# Fitting a nanobody to a Bacteroidota N-acetyltransferase domain

How does one binder cover both a polar, glycine-rich loop and a neighbouring helix that mixes hydrophobic and charged side chains? Polar groups need new partners when they lose their water, while hydrophobic ones need a matching shape. A nanobody faces this problem on our target, an N-acetyltransferase domain-containing protein from Bacteroidota.

Target: MKEEFLTIPLVKNETDHQYEITIDGSKAFITYRENPAMITLLHTEVEPALQGNGASTAVIEKTLDAIEQSGKKLNPLCPLVVAYIKRHPEWKRIVTEQSKSLD

Starting nanobody: QVQLQESGGGLVQPGGSLRLSCAASGSTSSIFAMGWYRQVPGKERELVATIYSDGGTFFADSARGRFTISRGNAKNTVYLQMNNLKPEDTAVYYCWSVDEDDLDALTWGQGTQVTVSS

Predicted complex (target, then binder):
Amino acid sequence: MKEEFLTIPLVKNETDHQYEITIDGSKAFITYRENPAMITLLHTEVEPALQGNGASTAVIEKTLDAIEQSGKKLNPLCPLVVAYIKRHPEWKRIVTEQSKSLD
Amino acid sequence: QVQLQESGGGLVQPGGSLRLSCAASGSTSSIFAMGWYRQVPGKERELVATIYSDGGTFFADSARGRFTISRGNAKNTVYLQMNNLKPEDTAVYYCWSVDEDDLDALTWGQGTQVTVSS
């Protein structure tokens, strides 16, 4: 991710079920569902002010790191997360073996 | 810069079939993936199916085995064939696309209503 995003905190918003970052009042976020063993990432959105600046990469990388640190497996259903992992296949280490979204 | 137009929705009896179409226009040369979400009023959108530029596909569990996704000859049209439809498949179906050079947003269509009536 770009250096400007390194200090931006990831927030796990348990009320709205999303991982989010906020930059200058605008959000990038990934919605999720969770069970004891697994976090499923469903939908990624970047508010217009953040588009074209790498905010989706930042929120995805921070979220993948948070999931790995949690010890849970990832089920990546969000098309943006799938695209990211296809470009960065080292992250397959946390993807549940039951996921079929990665060929 | 990409525009998506859905069509093919309608009313169908349980067990019936529908074919949804999504035509992409505009700056389409770098589309990495296209697919379908659906939304029941008052609920969040859920992923249904994805087709990637390399031909790979993905289906949510609710769709696997009943739905197929394909790309038309022009490559910028995507089809969702829905078979053995159930009342719980009733939703607005949205086409979406992802650009390989910019992962910051999905582009969404306007939606097409699918109603499976008993």

All structures and effects on binding here are computed, not measured, with each verdict reflecting how a structure prediction model rates the interface. Numbering is sequential along each chain and follows no antibody scheme. Every mutation is in the nanobody, and each mutant is made from and compared with the current lead, initially the starting design.

## 1. T57K+D102T+L103N

In the binder's CDR3 loop, L103 rests on target L80 and D102 grazes target G52, while T57 in CDR2 has no steady partner. What happens when all three change?

Prediction: The mutant ranks worse, and the model cannot place it reliably. Lost leucine packing may contribute, but the mutations cannot be separated.

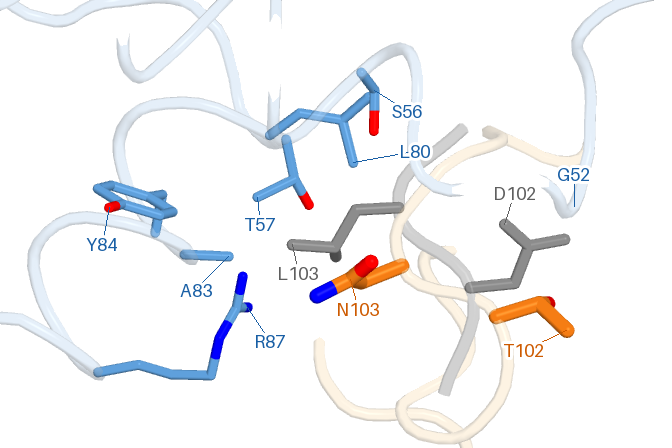
L103N and D102T near target G52 and L80, with old side chains gray, new ones orange and target residues blue. Throughout, dashed lines are the polar contacts of just the one model drawn; the text follows the consensus of the predictions, so the two can differ.

## 2. D104N

D104 in CDR3 touches target Q51 and hydrogen-bonds to the target backbone at G52, N53, G54 and S56, and to the S56 side chain. Can a neutral amide stand in?

Prediction: It underperforms in silico, with no dependable pose. Asparagine is close to aspartate in size, which suggests that the loop's backbone NH groups prefer a charged acceptor.

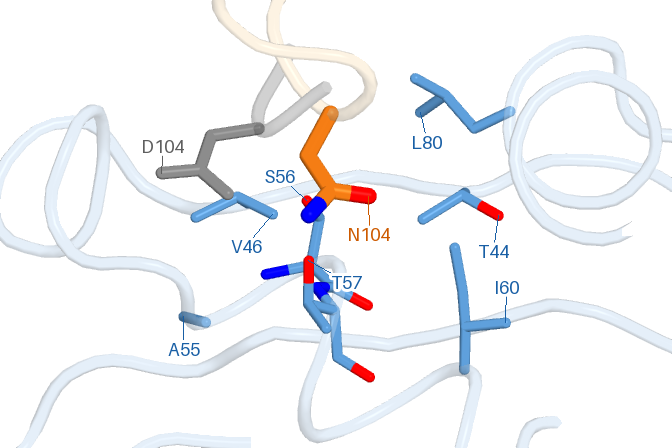
D104N, overlaid on the lead's pose, near target A55, S56 and T57.

## 3. L103W+D104K

Binder L103 lies against target L80, and binder D104 holds the glycine-rich loop. How do a large aromatic and a positive charge fare there?

Prediction: The pair ranks worse, and its placement is uncertain. Lysine's side chain cannot accept the loop's hydrogen bonds, though tryptophan's bulk could also matter.

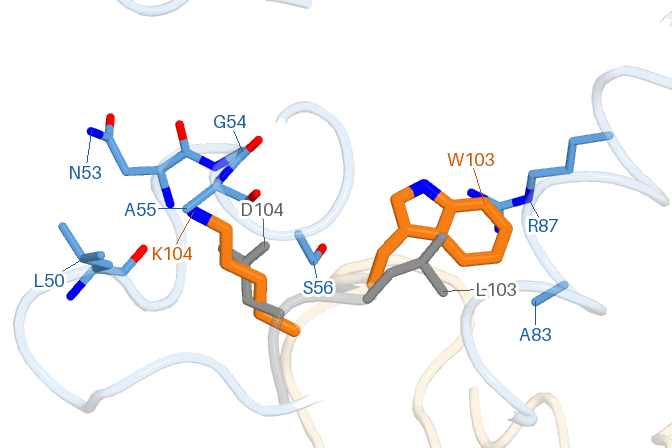
L103W+D104K, overlaid on the lead's pose, near target G54, S56 and A83.

## 4. F32Y+D104G

F32 in CDR1 contacts target A83. What if it gains a hydroxyl while the binder's loop-binding D104 becomes glycine?

Prediction: This mutant underperforms, without a trustworthy pose. The missing carboxylate is a likely cause, and the tyrosine's own effect is unknown.

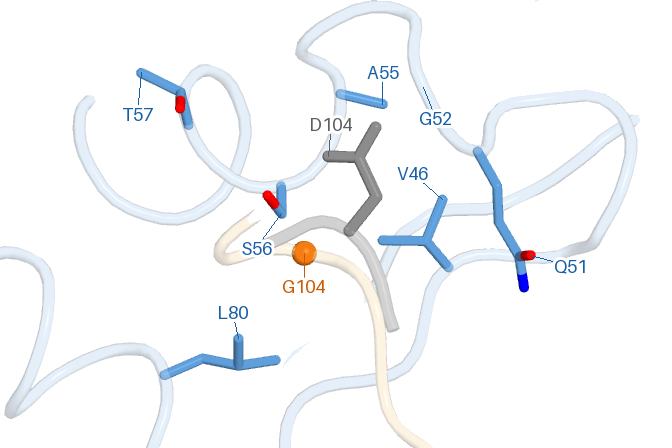
D104G, overlaid on the lead's pose, near target Q51, G52 and S56.

## 5. D104T

Could threonine's hydroxyl take over the hydrogen bonds between binder D104 and the target loop?

Prediction: Threonine ranks worse and yields no clear binding mode. A neutral hydroxyl probably cannot replace a carboxylate's charge and reach.

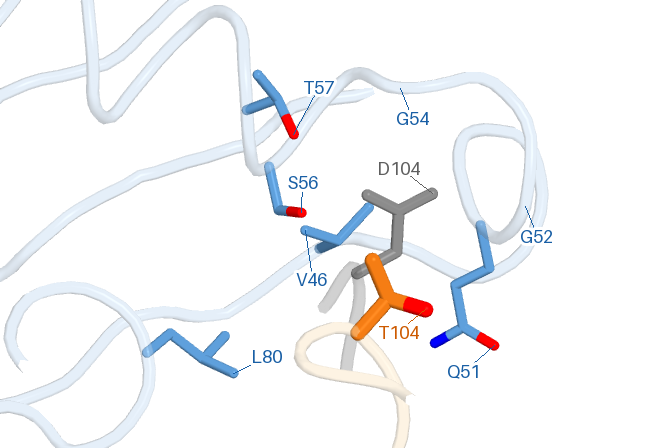
D104T beside target G52, G54 and S56.

## 6. A33I

A33 in CDR1 makes no consistent contact with the target. What does a larger, branched hydrophobic side chain do here?

Prediction: It ranks far better and becomes the current lead. I33 only brushes target A83, but binder T50 now meets target P79, and binder D54 forms a salt bridge with target K86. The benefit may be indirect, through better seating of the neighbouring CDR2.

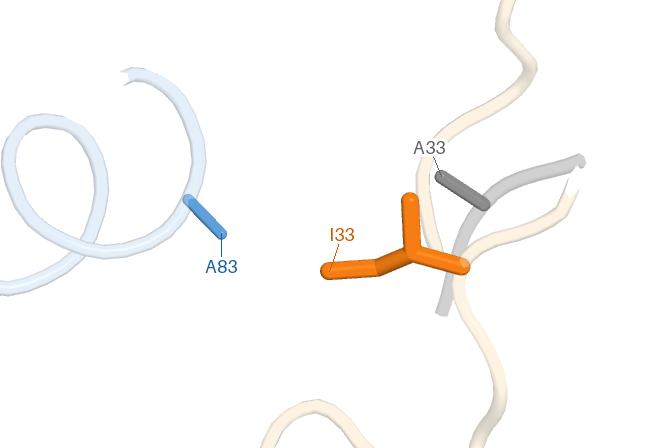
A33I beside target A83.

## 7. L103P+A105R

Binder L103 touches target L80 and uses its backbone to hydrogen-bond with target S56, while binder A105 has no steady partner. How do proline and arginine suit this part of CDR3?

Prediction: The mutant outperforms the lead in silico, and both mutations are kept. R105 lies against target Q51 and hydrogen-bonds to it, while P103 only skims target S56 and L80. Binder I33 gains packing on target P79 and L80, though some CDR3 backbone hydrogen bonds disappear. Either the arginine contact or a stiffer loop could explain the gain.

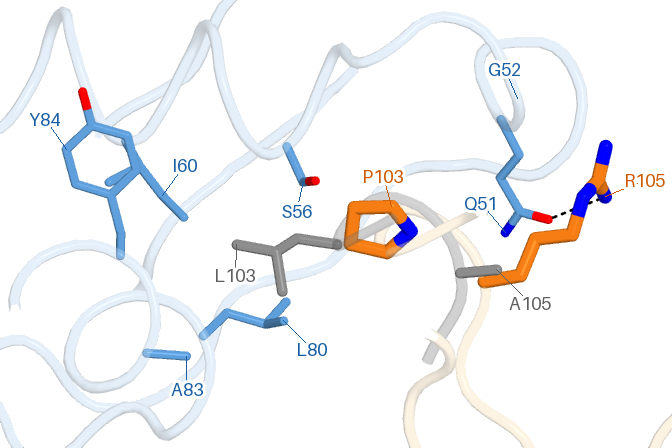
L103P+A105R near target Q51, S56 and L80.

## 8. Y52F

Y52 in CDR2 spreads across target P79, V82, A83 and K86. Does its hydroxyl matter?

Prediction: Without it, the design ranks worse. The pose shifts, F52 retains only target V82 and K86, and binder Y37 loses a hydrogen bond to target H43. The hydroxyl may help set the nanobody's position on the helix.

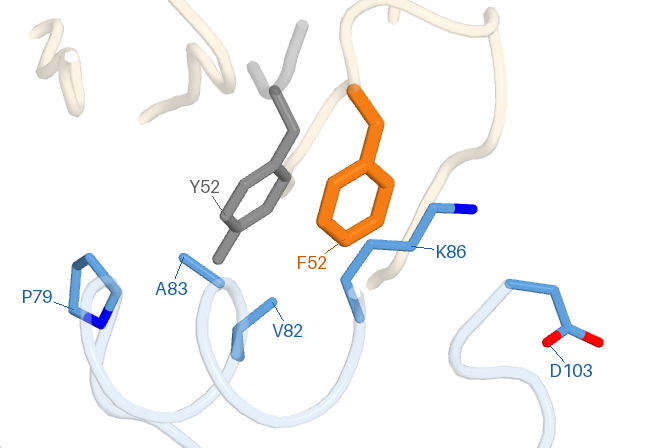
Y52F near target P79, V82, A83 and K86.

## 9. D102Y+D104W+R105T

In CDR3, D102 grazes target G52, D104 bonds along the target backbone from G52 to S56, and R105 engages target Q51. Can aromatic rings and a threonine serve instead?

Prediction: The mutant underperforms by a wide margin and has no reliable pose. Tryptophan probably fits the aspartate's niche poorly, although the other mutations may add to the loss.

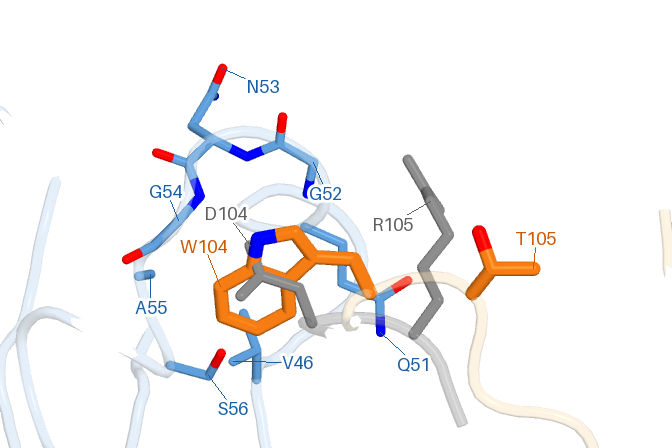
D104W and R105T, overlaid on the lead's pose, near target Q51 to S56.

## 10. D104G

Besides hydrogen-bonding to the loop, binder D104 nestles against target V46, Q51 and G54. How does the current lead respond to glycine alone?

Prediction: It ranks far worse, with its placement unresolved. This isolates the mutation and suggests that the contacts gained elsewhere cannot make up for the aspartate.

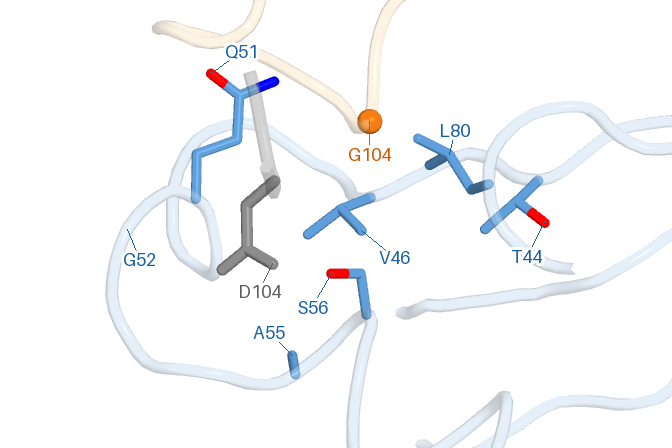
D104G near target V46, Q51 and S56.

## 11. F58L

F58 in CDR2 sits against target L77, K100 and S101. What follows from trading its ring for a smaller aliphatic group?

Prediction: Leucine ranks better and joins the lead. It keeps target L77 and S101 and exchanges K100 for P79, while binder Y52 gains a hydrogen bond to that proline's backbone. Leucine plausibly fits this hydrophobic patch more closely.

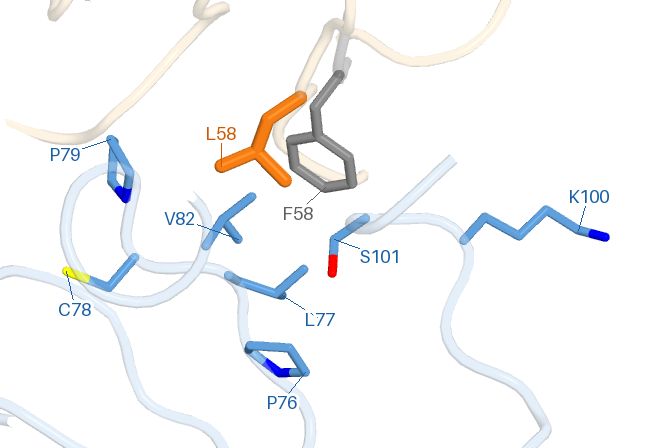
F58L near target L77, P79, K100 and S101.

## 12. V98P

V98, early in CDR3, leans on target L80. Is proline, a residue of similar size, suitable here?

Prediction: The design underperforms heavily, and no convincing pose emerges. Proline removes a backbone NH and restricts the chain, which may distort the base of CDR3.

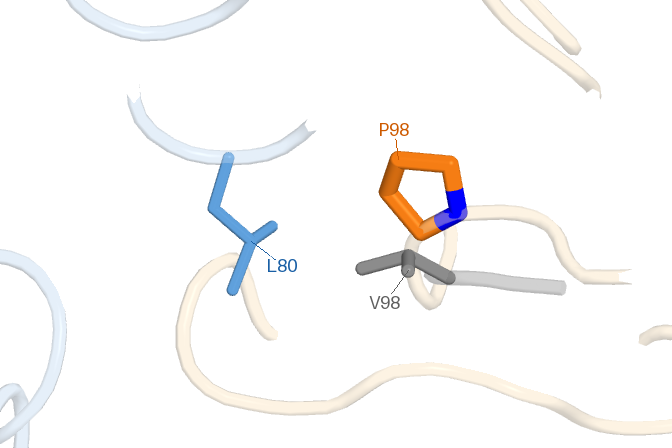
V98P beside target L80.

## 13. I33L+P103F

Binder I33 contacts target P79, while binder P103 lightly touches target S56, T57 and L80. What do different branching and an aromatic ring bring?

Prediction: Together they rank worse. L33 still reaches target P79, and F103 covers target L80 and A83 while its backbone bonds to target S56. These contacts do not explain the decline.

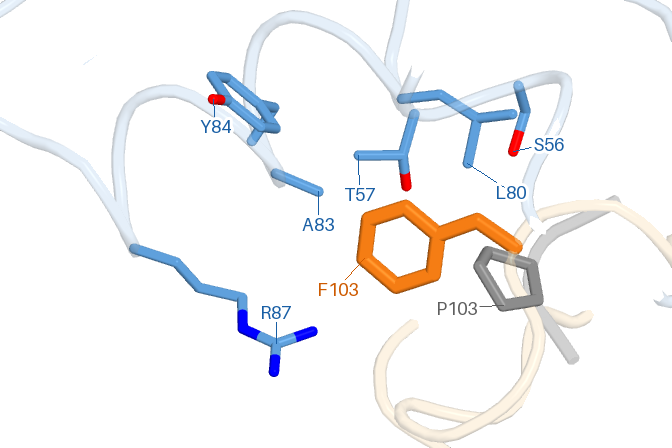
P103F near target S56, L80 and A83.

## 14. M34V+G56D+L106S

M34 in CDR1 has no steady target contact. G56 in CDR2 just reaches target K86 and D103, and L106 in CDR3 brushes target H43 and T44. What comes of changing these peripheral positions?

Prediction: The mutant outperforms the lead, and all three mutations carry forward. D56 forms a salt bridge with target K86, while V34 and S106 make no lasting contact. Binder W96 and W108 also gain packing on target H43. The charge pairing is a plausible cause, but it is not tested alone.

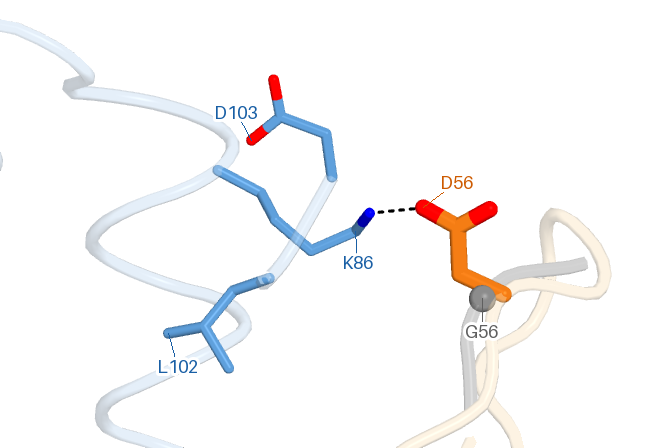
G56D near target K86, L102 and D103.

## 15. D54G+D56L

Binder D54 and D56 both pair with the charge of target K86. Can glycine and leucine take their places?

Prediction: This version underperforms in silico. L56 rests against the lysine and G54 has no stable contact, suggesting that nonpolar packing does not repay the lost salt bridges.

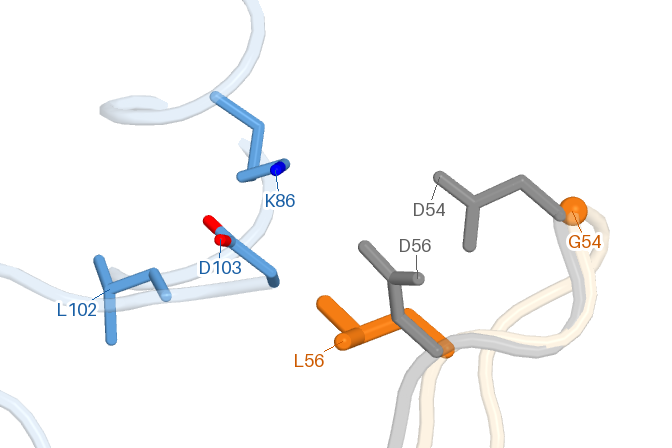
D54G+D56L near target K86, L102 and D103.

## 16. I33T+D104N

Binder I33 now only skims target P79 and A83, while binder D104 remains bonded to the glycine-rich loop. How do neutral polar residues perform at both sites?

Prediction: They rank far worse. T33 has no steady contact. N104 hydrogen-bonds to target G52, S56 and T57, but the bonds to the backbone of N53, G54 and A55 are gone. This fits a preference for aspartate, though losing isoleucine may also cost something.

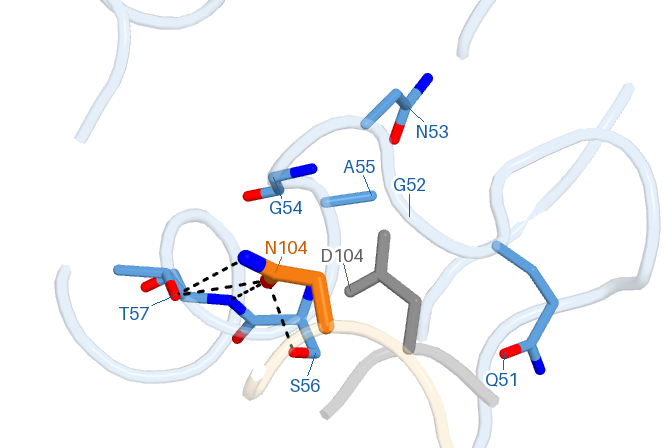
D104N beside target Q51 to T57.

## 17. P103F+R105Q

Binder P103 makes glancing contact with target S56, T57 and L80, and binder R105 hydrogen-bonds to target Q51. What if phenylalanine and glutamine replace them?

Prediction: The result ranks worse. F103 lies across target L80, A83 and R87, while Q105 hardly reaches target Q51 and lacks the hydrogen bond. That loss may matter, but both mutants containing P103F underperform, so proline's backbone restraint may also be useful.

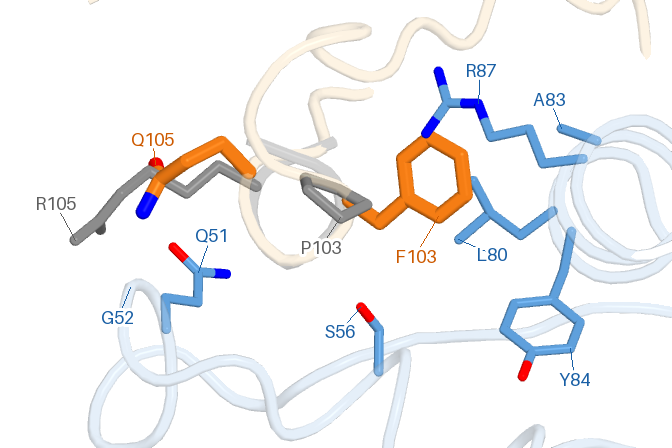
P103F+R105Q near target Q51, L80, A83 and R87.

## 18. D54S+L58M+R105T

Binder D54 pairs with target K86, binder L58 touches target L77, V82 and L102, and binder R105 bonds to target Q51. What happens when all three are exchanged?

Prediction: The ranking is essentially unchanged, and the lead stays. S54 loses the salt bridge, M58 contacts target L77 and S101, and T105 touches target Q51 without a hydrogen bond. Binder D56 may be enough for the lysine, although opposing effects could also cancel.

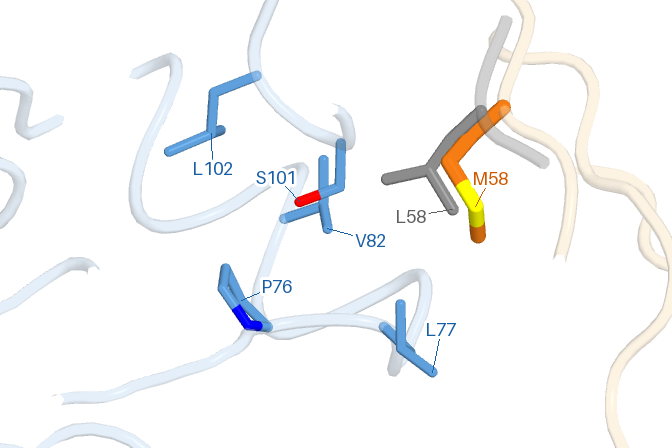
L58M near target L77, V82, S101 and L102.

## 19. Y52M+L58Y+D104H

Binder Y52 covers target P79, V82 and A83, binder L58 meets target L77, V82 and L102, and binder D104 holds the loop. Can methionine, tyrosine and histidine fill these roles?

Prediction: The mutant underperforms severely and cannot be placed with confidence. The result matches the other replacements of D104, but the CDR2 mutations may share responsibility.

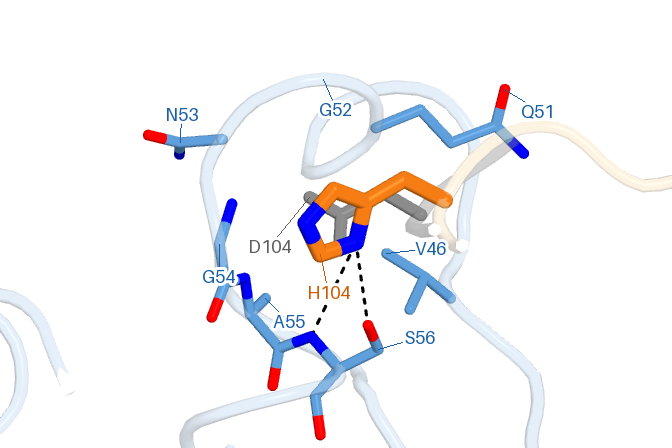
D104H near target V46 and Q51 to S56.

## What this target wants from a binder

The best design is mutant 14, which carries A33I+M34V+G56D+F58L+L103P+A105R+L106S relative to the start. It ranks far better than the starting nanobody and has a confidently predicted interface.

Final nanobody: QVQLQESGGGLVQPGGSLRLSCAASGSTSSIFIVGWYRQVPGKERELVATIYSDGDTLFADSARGRFTISRGNAKNTVYLQMNNLKPEDTAVYYCWSVDEDDPDRSTWGQGTQVTVSS

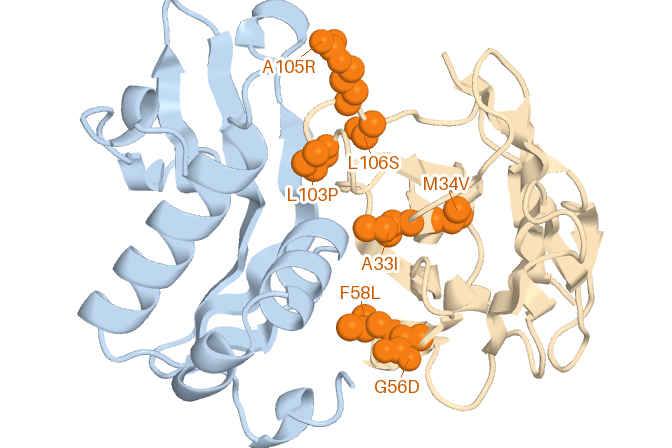
The final complex, with the target pale blue, the nanobody pale orange and side chains that differ from the start as orange spheres.

The predictions most consistently favor aspartate at binder position 104, where a compact carboxylate accepts hydrogen bonds from the target backbone between G52 and S56. Every mutant that replaces it ranks worse, even with asparagine.

Around target L77, P79, L80, V82 and A83, they favor a largely hydrophobic binder surface formed by L47, T50, Y52, L58, W96 and V98. Single mutations support tyrosine over phenylalanine at 52, leucine over phenylalanine at 58, and isoleucine over alanine at nearby 33. Binder Y37, W96 and W108 also surround target H43 in the model, though none is varied.

Target K86 appears to want an acidic partner in CDR2, supplied by binder D54 and D56, of which D54 may be dispensable. In CDR3, P103 with R105 is favored, although a mutant containing T105 holds level.

The predictions argue against proline at binder position 98, against removing both acids at 54 and 56 and, less directly, against large aromatics at 103. Extra contact alone does not ensure better predicted binding.